The binder covered a patch of helices and loops on the alpha subunit of acetyl-CoA–acetoacetyl-CoA transferase from Paracoccaceae, a largely hydrophobic surface with charged side chains around it. The binder was a nanobody of 121 residues. Every structure and outcome here was computed, and none was tested in the laboratory.

Target sequence: MKGALRPEAAAELIPEGASLMIGGFMGVGTPERMIDALVARGVGGLTVIANDTAMPGRGIGKLISSGQVARVIASHIGLNPETQAQMIAGRIACELVPQGTLVERIRAGGMGLGGVLTPTGLGTEVEIGKQTVEVEGRRFLVETPLKADFALIGAWQADYIGNLAYLLTAHNFNPVMALAGHTVIAEPESIVPVGVIPPDAVKTPGVLVDHLLIRAQ

Starting nanobody: QVQLVESGGGLVQAGGSLRLSCAASGFTNSPYIFAWYRQAPGKEREWVAAILTFTDKIRYADSVKGRFTISRDNAKNTVYLQMNSLKPEDTAVYYCNVFVFYWDDDVDYYWGQGTQVTVSA

The predicted pose of the binder on its target:
Amino acid sequence: MKGALRPEAAAELIPEGASLMIGGFMGVGTPERMIDALVARGVGGLTVIANDTAMPGRGIGKLISSGQVARVIASHIGLNPETQAQMIAGRIACELVPQGTLVERIRAGGMGLGGVLTPTGLGTEVEIGKQTVEVEGRRFLVETPLKADFALIGAWQADYIGNLAYLLTAHNFNPVMALAGHTVIAEPESIVPVGVIPPDAVKTPGVLVDHLLIRAQ
Amino acid sequence: QVQLVESGGGLVQAGGSLRLSCAASGFTNSPYIFAWYRQAPGKEREWVAAILTFTDKIRYADSVKGRFTISRDNAKNTVYLQMNSLKPEDTAVYYCNVFVFYWDDDVDYYWGQGTQVTVSA
């Protein structure tokens, strides 16, 4: 079974100050067991790249509550007053990125592209400090790619060689983050034999996955 | 429209070497992953090696690390598998596989027809 690890062993791979892409969208498709193991280990100084920071006591919100996060790159922090308070207090550096831009910056990082040209954010605070270019008479912001040391991915099914399938609403950021993380740790709800996942249902090829999280006893 | 053609298989004695090739055509300038898989008689298909086209990321299965080397030639759009120190356990049909990624989150993948590798004791 591909690089299988218990949650606590997987957490030991993640050093102080690591950058993490964490899958999920408002709690859907979130690698919950991996997050719990990180909280238990207490590793600090983390950079978290995610759609949102969830709510206190839930998902990524647990990492916020524990004080382990130094930097957040996300599209939304409005559901988590602890993230907001820590940002105001200067304990967390927050970069807010429009959701579509965040997805495309991650994809660009995973695909080896130099960035994304987008009109999103022109004339707003998003534009401040960023390069603009003109293409065929239209202005665009230059958004830089995003990569991370680790991608922590929630999946519905994995097979023994690490191919991943997602349920529709849990697809969200998980497949694109699997492209952009240097080390990919996948937390499937179930692990099945090779061949059980239909070819057309495989959205993350197993060659991208470094470790499958097995259930703890 | 994407076509994958494997070549370089054959019969070799244990300890010998073979070089497999996978020639790919029909790709655009989209990011993709080249991978080698193998399937022995009566066993499930297993992953062997992979290379990501726009990064230096290369991966090997534990059973082949140090013996097999994956490489690519961008000009020919061809991926190679150099197999050294071959063992009878390496006997299998070897398949080339490509994942192609699209901006709408769609992913396609393609298999070649396979090439037989037989390693005699």
């Amino acid at each position: 079974m591909k690089g299988a690890l218990r949650p606590e062993a997987a957490a030991e791979l993640i050093p102080e100050g690591a950058s993490l892409m964490i899958g999920g969208f408002m709690g859907v498709g979130t690698p919950e067991r991996m997050i719990d193991a990180l909280v238990a280990r207490g590793v600090g100084g983390l950079t978290v790249i995610a759609n949102d920071t969830a709510m206190p006591g839930r998902g990524i919100g647990k990492l916020i509550s524990s004080g382990q996060v130094a930097r957040v790159i996300a599209s939304h922090i409005g559901l988590n007053p602890e993230t907001q308070a820590q940002m105001i207090a200067g304990r967390i550096a927050c970069e807010l990125v429009p959701q579509g831009t965040l997805v495309e910056r991650i994809r660009a990082g995973g695909m080896g592209l130099g960035g994304v040209l987008t009109p999103t954010g022109l004339g707003t605070e998003v534009e401040i400090g960023k390069q603009t270019v003109e293409v065929e008479g239209r202005r665009f912001l230059v958004e830089t790619p995003l990569k991370a040391d680790f991608a922590l991915i929630g999946a519905w099914q994995a097979d023994y060689i690490g191919n991943l399938a997602y349920l529709l609403t849990a697809h969200n950021f998980n497949p694109v983050m699997a492209l952009a993380g240097h080390t990919v740790i996948a937390e499937p709800e179930s692990i099945v034999p090779v061949g059980v996942i239909p070819p057309d249902a495989v959205k993350t090829p197993g060659v991208l996955v470094d470790h499958l999280l097995i259930r703890a006893q | 429209q994407v076509q994958l053609v494997e070549s370089g298989g054959g019969l070799v004695q244990a300890g010998g070497s073979l070089r497999l090739s996978c020639a790919a055509s029909g790709f655009t300038n989209s990011p993709y992953i080249f991978a080698w898989y193998r399937q022995a008689p009566g066993k499930e298909r297993e992953w062997v090696a992979a290379i990501l086209t726009f990064t230096d990321k290369i991966r090997y299965a534990d059973s082949v690390k140090g013996r097999f080397t994956i490489s690519r030639d961008n000009a020919k759009n061809t991926v190679y598998l150099q197999m050294n120190s071959l063992k009878p356990e390496d006997t299998a049909v070897y398949y080339c596989n490509v994942f192609v990624f699209y901006w709408d989150d769609d992913v396609d993948y393609y298999w070649g027809q396979g090439t037989q590798v037989t390693v005699s004791a």

Residues are numbered sequentially along each chain, not by an antibody scheme. Each design was made from the template, the best sequence up to that point, and compared with it. All substitutions were in the binder.

The first design was K57H, in CDR2, where the lysine hydrogen-bonded to the backbone of target G181 and H182. It was computed to be strongly unfavorable. No reliable pose emerged, but histidine is shorter and usually neutral, so it may have been unable to reach and satisfy those backbone groups.

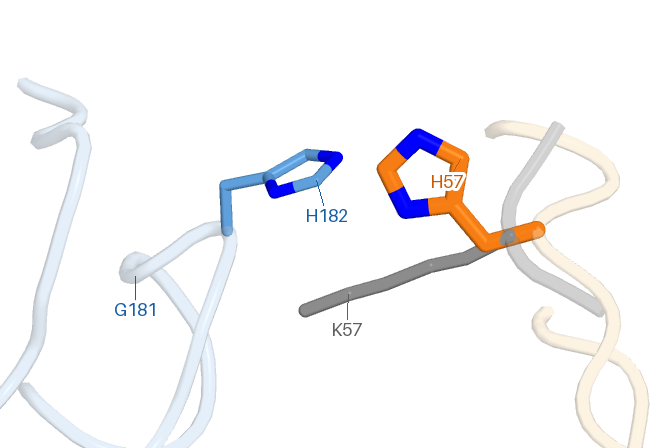
K57H, overlaid on the earlier pose, near target G181 and H182, with the old side chain gray, the new one orange and target residues blue. The close-ups each come from a single predicted structure, whose polar contacts are dashed; the text counts only contacts that most of the models share.

In F54Y/D105A/Y109R, the CDR2 residue F54 had packed on target M111. In CDR3, D105 had formed a salt bridge with target R107 and lain against H171, while Y109 had packed on target P199 and hydrogen-bonded to its backbone. The computed result was highly unfavorable. The binder had no dependable placement, and the loss could not be assigned to any one substitution.

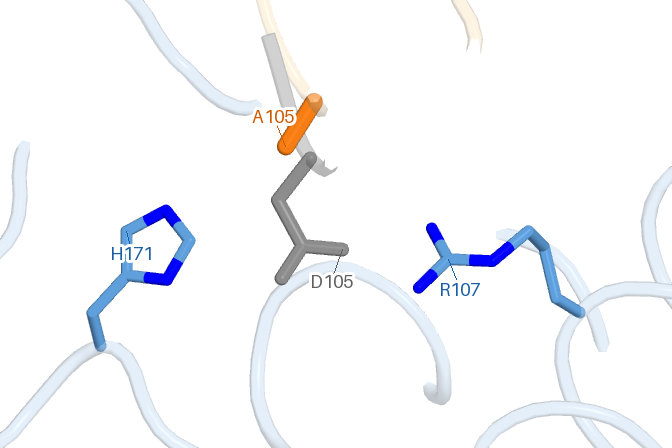
D105A beside target R107 and H171.

I58K/F99Y/D106G changed a CDR2 residue with no steady target contact, a CDR3 ring resting on target P205, and an aspartate paired with target K203. This design was computed to be unfavorable, and its pose was uncertain. Losing the charge pair or loosening the loop with glycine might have mattered, though neither was tested alone.

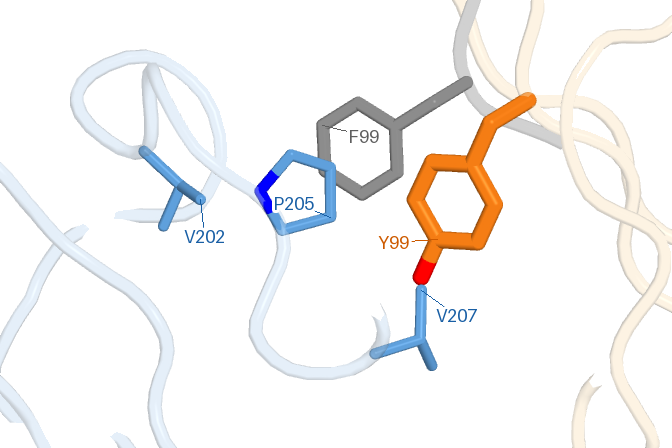
F99Y beside target V202, P205 and V207.

P31F replaced a CDR1 proline that made no lasting contact with the target. The prediction was favorable, and the design became the template. F31 packed on target M111, and the binder's F54 gained a contact with target L179. The ring probably helped by covering more of the greasy methionine side chain, although removing proline may also have relaxed the loop.

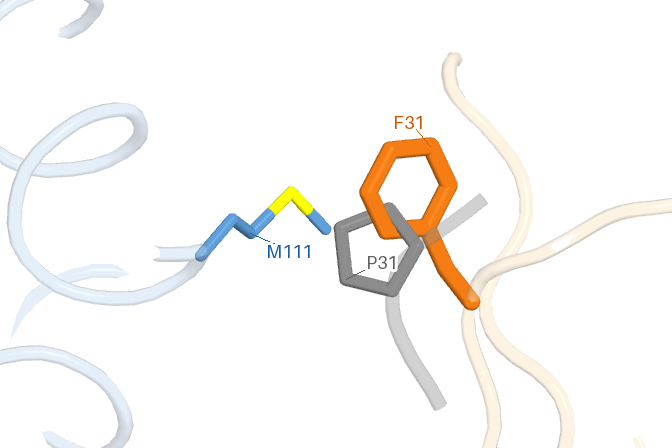
P31F beside target M111.

Next came R59K/F99I/F101Y. In CDR2, R59 had formed a salt bridge with target D210, packed on L208 and hydrogen-bonded to the backbone of H182, V207 and L208. In CDR3, F99 had rested on target V202 and P205, and F101 on L179 and P205. Together the substitutions were computed to be favorable, and all were carried forward. K59 kept the salt bridge and the bond to L208, I99 packed on target P205 and V207, and Y101 kept the old ring's partners. Binder I33 lost target L208, but CDR3 gained elsewhere: W103 made a backbone hydrogen bond with target R107, D105 reached target P175, and V107 reached target P205. This suggested a better-seated loop, without showing which substitution was responsible.

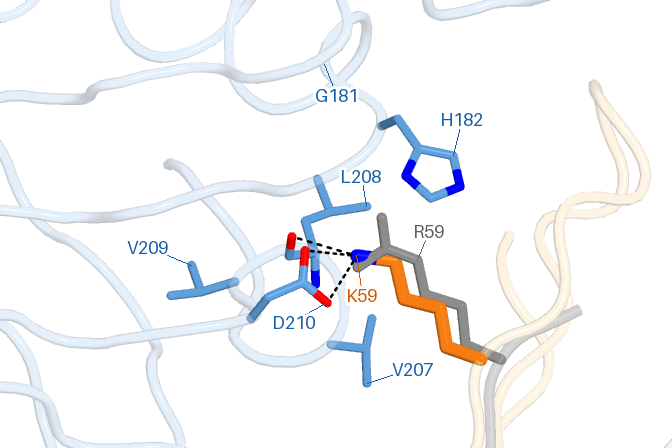
R59K among target G181, H182, V207, L208, V209 and D210.

K59Q altered the lysine that paired with target D210 and bonded to the backbone of L208. The computed effect was large and unfavorable. Q59 made only a hydrogen bond to D210. Binder K57 took up a salt bridge with that aspartate and lost contacts with target G181 and H182, while binder T55 left target M111. The aspartate seemed to need a positive partner, and recruiting K57 apparently disturbed CDR2.

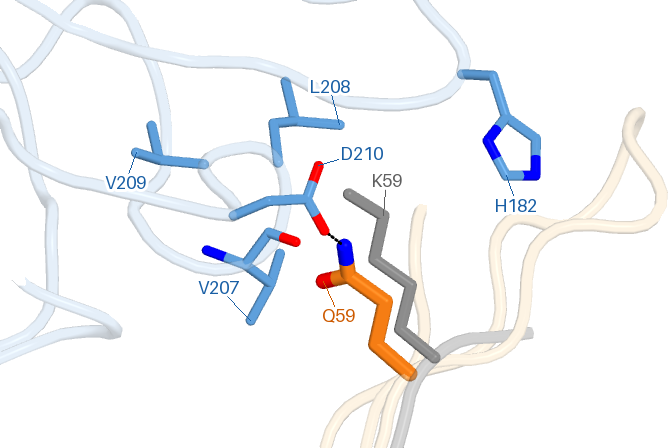
K59Q near target H182, V207, L208, V209 and D210.

Y101W/Y109S changed two CDR3 tyrosines. Y101 had packed on target L179 and P205, and Y109 had packed on P205 and hydrogen-bonded to target N163. The design was computed to be about neutral, so the template stayed. W101 spread further, onto target M111, P175 and L208, while S109 made no steady contact and binder D105 lost P175. There was apparently room for a larger ring, though gains and losses may have cancelled.

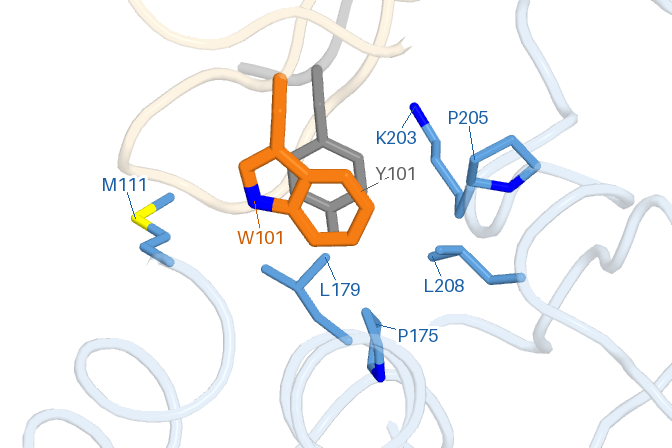
Y101W among target M111, P175, L179, K203, P205 and L208.

T55D put a carboxylate where a CDR2 threonine had packed on target M111. The substitution was computed to be unfavorable. D55 formed a salt bridge with target K147, and binder I33 regained target L208. However, binder F54 lost target L179, K57 lost its bond to target H182, and Y109 left target P205. A charge pair at the rim probably did not repay the disturbed packing around it.

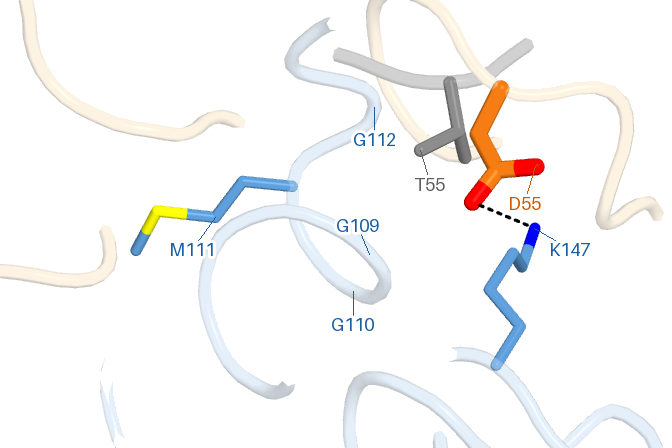
T55D near target G109, G110, M111, G112 and K147.

Y101F removed only the hydroxyl from the ring lying on target L179 and P205. The prediction was unfavorable. F101 kept both partners and added target L208, and other contacts appeared in CDR1 and CDR2. In CDR3, though, W103 lost its backbone bond to target R107 and D105 lost target P175, both of which had arrived with the tyrosine. The hydroxyl may have helped position the loop, although no hydrogen bond from it to the target was seen.

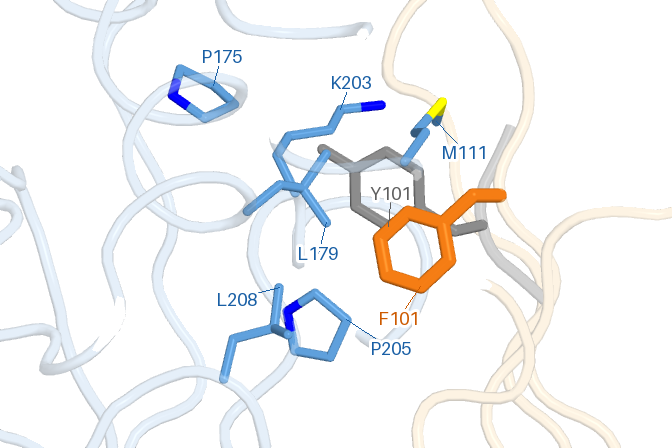
Y101F among target M111, P175, L179, K203, P205 and L208.

D105E/V107L lengthened two CDR3 side chains. D105 had paired with target R107 and packed on H171 and P175, and binder V107 had touched target P205. The pair was computed to be favorable and passed into the template. E105 kept the salt bridge and P175, exchanging H171 for target K203, and L107 covered target V202 as well as P205. Binder Y109 lost its hold on target N163 and P205. Longer reach plausibly improved the fit, but the two substitutions were not separated.

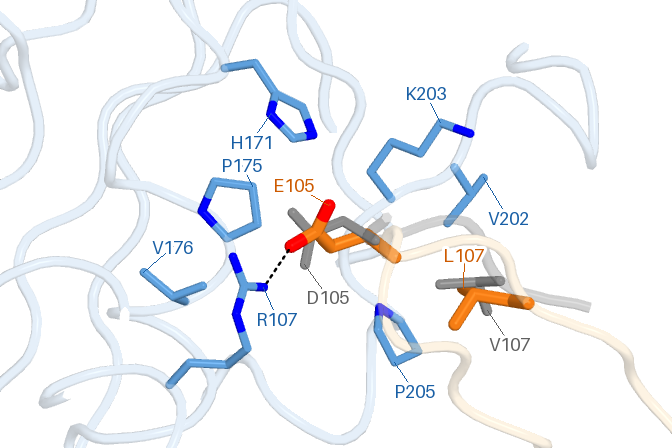
D105E and V107L near target R107, H171, P175, V176, V202, K203 and P205.

K59Q was then made on this template, where the lysine packed on target L208 and paired with D210. It was computed to be very unfavorable. Q59 was left with a hydrogen bond to D210, and this time no other contacts changed. That pointed more directly to the lysine itself, most likely its charge.

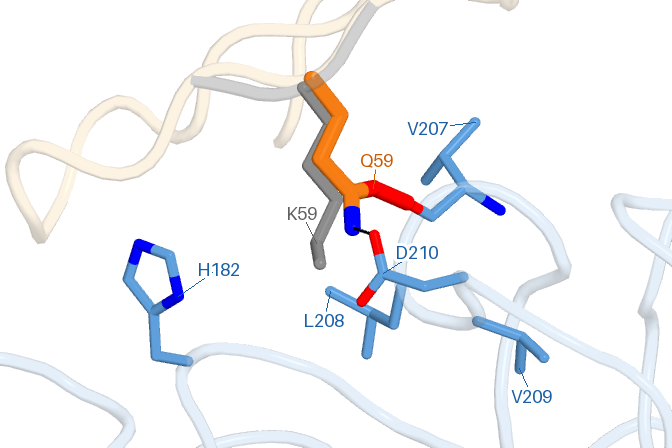
K59Q near target H182, V207, L208, V209 and D210.

K59Q/Y101F/Y109L combined changes to that same lysine, the tyrosine on target L179 and P205, and a tyrosine that now only grazed target N163, V202 and P205. The computed outcome was unfavorable by a wide margin, with no trustworthy pose. The first two substitutions had each been costly alone, so little could be learned about Y109L.

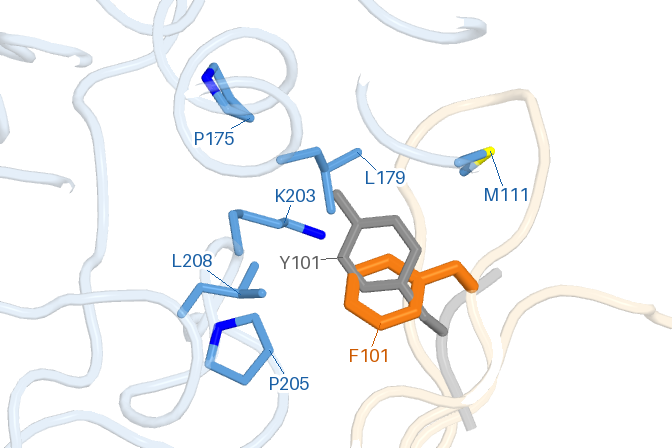
Y101F among target M111, P175, L179, K203, P205 and L208.

F54S removed a CDR2 ring that packed on target G110, M111 and L179. It was computed to make little difference and was not kept. S54 merely brushed target G112. Binder A50 lost target V207, while I33 reached target L208 and E105 reached target H171. Despite its contacts, the ring seemed dispensable, perhaps because other binder residues also covered M111 and L179.

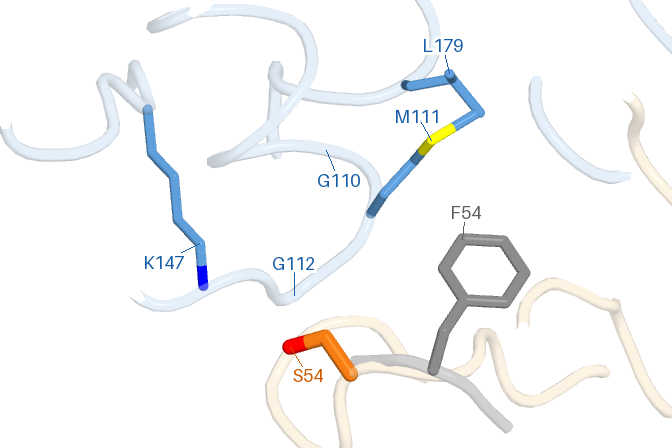
F54S near target G110, M111, G112, K147 and L179.

F54Y/K59Y placed tyrosines at that ring's position and at the lysine contacting target L208 and D210. The prediction was sharply unfavorable. Y54 made only glancing contact with target M111 and G112, and Y59 packed on target V207 with no salt bridge. Since position 54 had tolerated serine, the missing charge at 59 was the likelier cause, though F54Y was never tested alone.

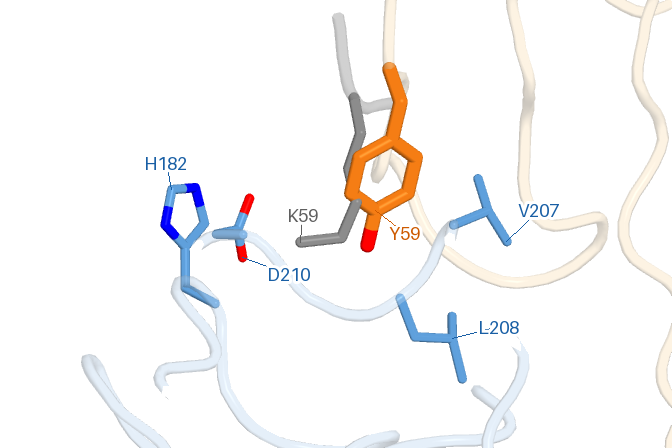
K59Y near target H182, V207, L208 and D210.

In I33V/Y101F/Y109L, the CDR1 isoleucine had packed on target V207, Y101 had rested on target L179 and P205, and Y109 had lightly touched the target. This design was computed to be strongly unfavorable. V33 scarcely reached V207, F101 added target L208, and L109 had no steady partner. Binder E105 shifted from target P175 and K203 toward H171. Thinner packing on V207 may have compounded the cost already seen for Y101F.

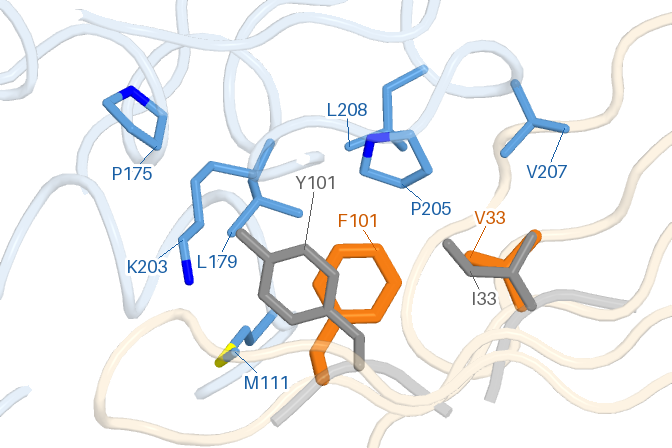
Y101F and I33V near target M111, P175, L179, K203, P205, V207 and L208.

I33V/L52N/K59Q changed the residues lying on target V207 (I33), L208 (L52), and L208 and D210 (K59). Its computed effect was heavily unfavorable, and no pose could be relied on. K59Q could have accounted for this alone, although a polar asparagine would also be expected to suit a leucine partner poorly.

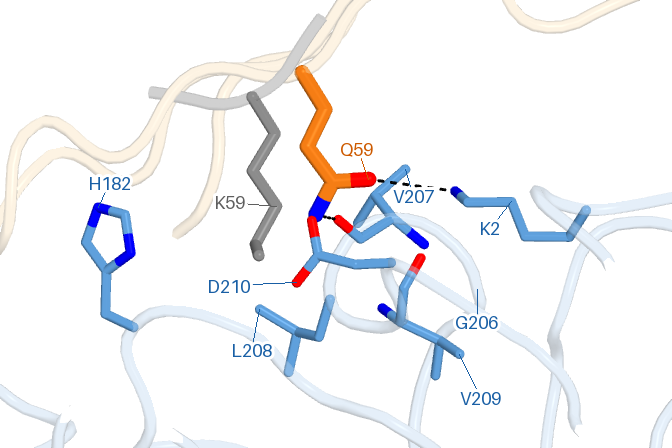
K59Q near target K2, H182, G206, V207, L208, V209 and D210.

E105G removed the CDR3 side chain that paired with target R107 and packed on P175 and K203. The design was computed to be essentially unchanged, and the template was retained. G105 barely reached K203. The salt bridge therefore seemed to contribute little, perhaps because water competed for it, and this hinted that V107L had mattered more than D105E.

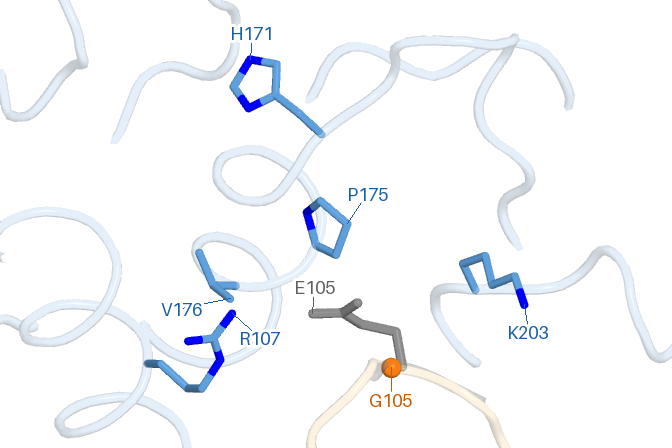
E105G near target R107, H171, P175, V176 and K203.

The best design overall was P31F/R59K/F99I/F101Y/D105E/V107L. It was computed to be far more favorable than the start, and its interface was predicted with moderate confidence.

Final nanobody: QVQLVESGGGLVQAGGSLRLSCAASGFTNSFYIFAWYRQAPGKEREWVAAILTFTDKIKYADSVKGRFTISRDNAKNTVYLQMNSLKPEDTAVYYCNVIVYYWDEDLDYYWGQGTQVTVSA

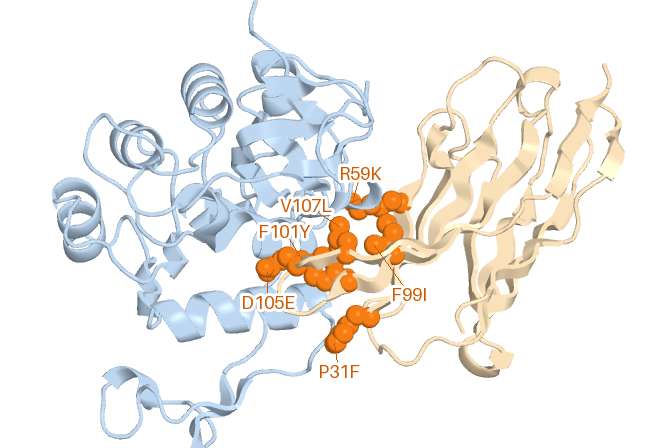
The final complex, with the target pale blue, the binder pale orange and the side chains that differ from the start as orange spheres.

The predictions favored a binder with positive side chains in CDR2 and hydrophobic cover around them. The clearest preferences were a cation at binder position 59, facing target D210, and lysine over histidine at 57, reaching the target backbone around G181. They also favored phenylalanine at 31 on target M111, and tyrosine over phenylalanine at 101 on target L179 and P205. Aliphatic residues at 99 and 107, over target P205 and V202, came with gains but were never isolated. Nor were the contributions of binder I33 and L52, on target V207 and L208, or of D106, paired with target K203. The ring at 54 and the acid at 105 could each be removed at little computed cost. The changes to avoid, on these predictions, were a neutral residue at 59, histidine at 57, aspartate at 55 and loss of the hydroxyl at 101, even where they brought new contacts.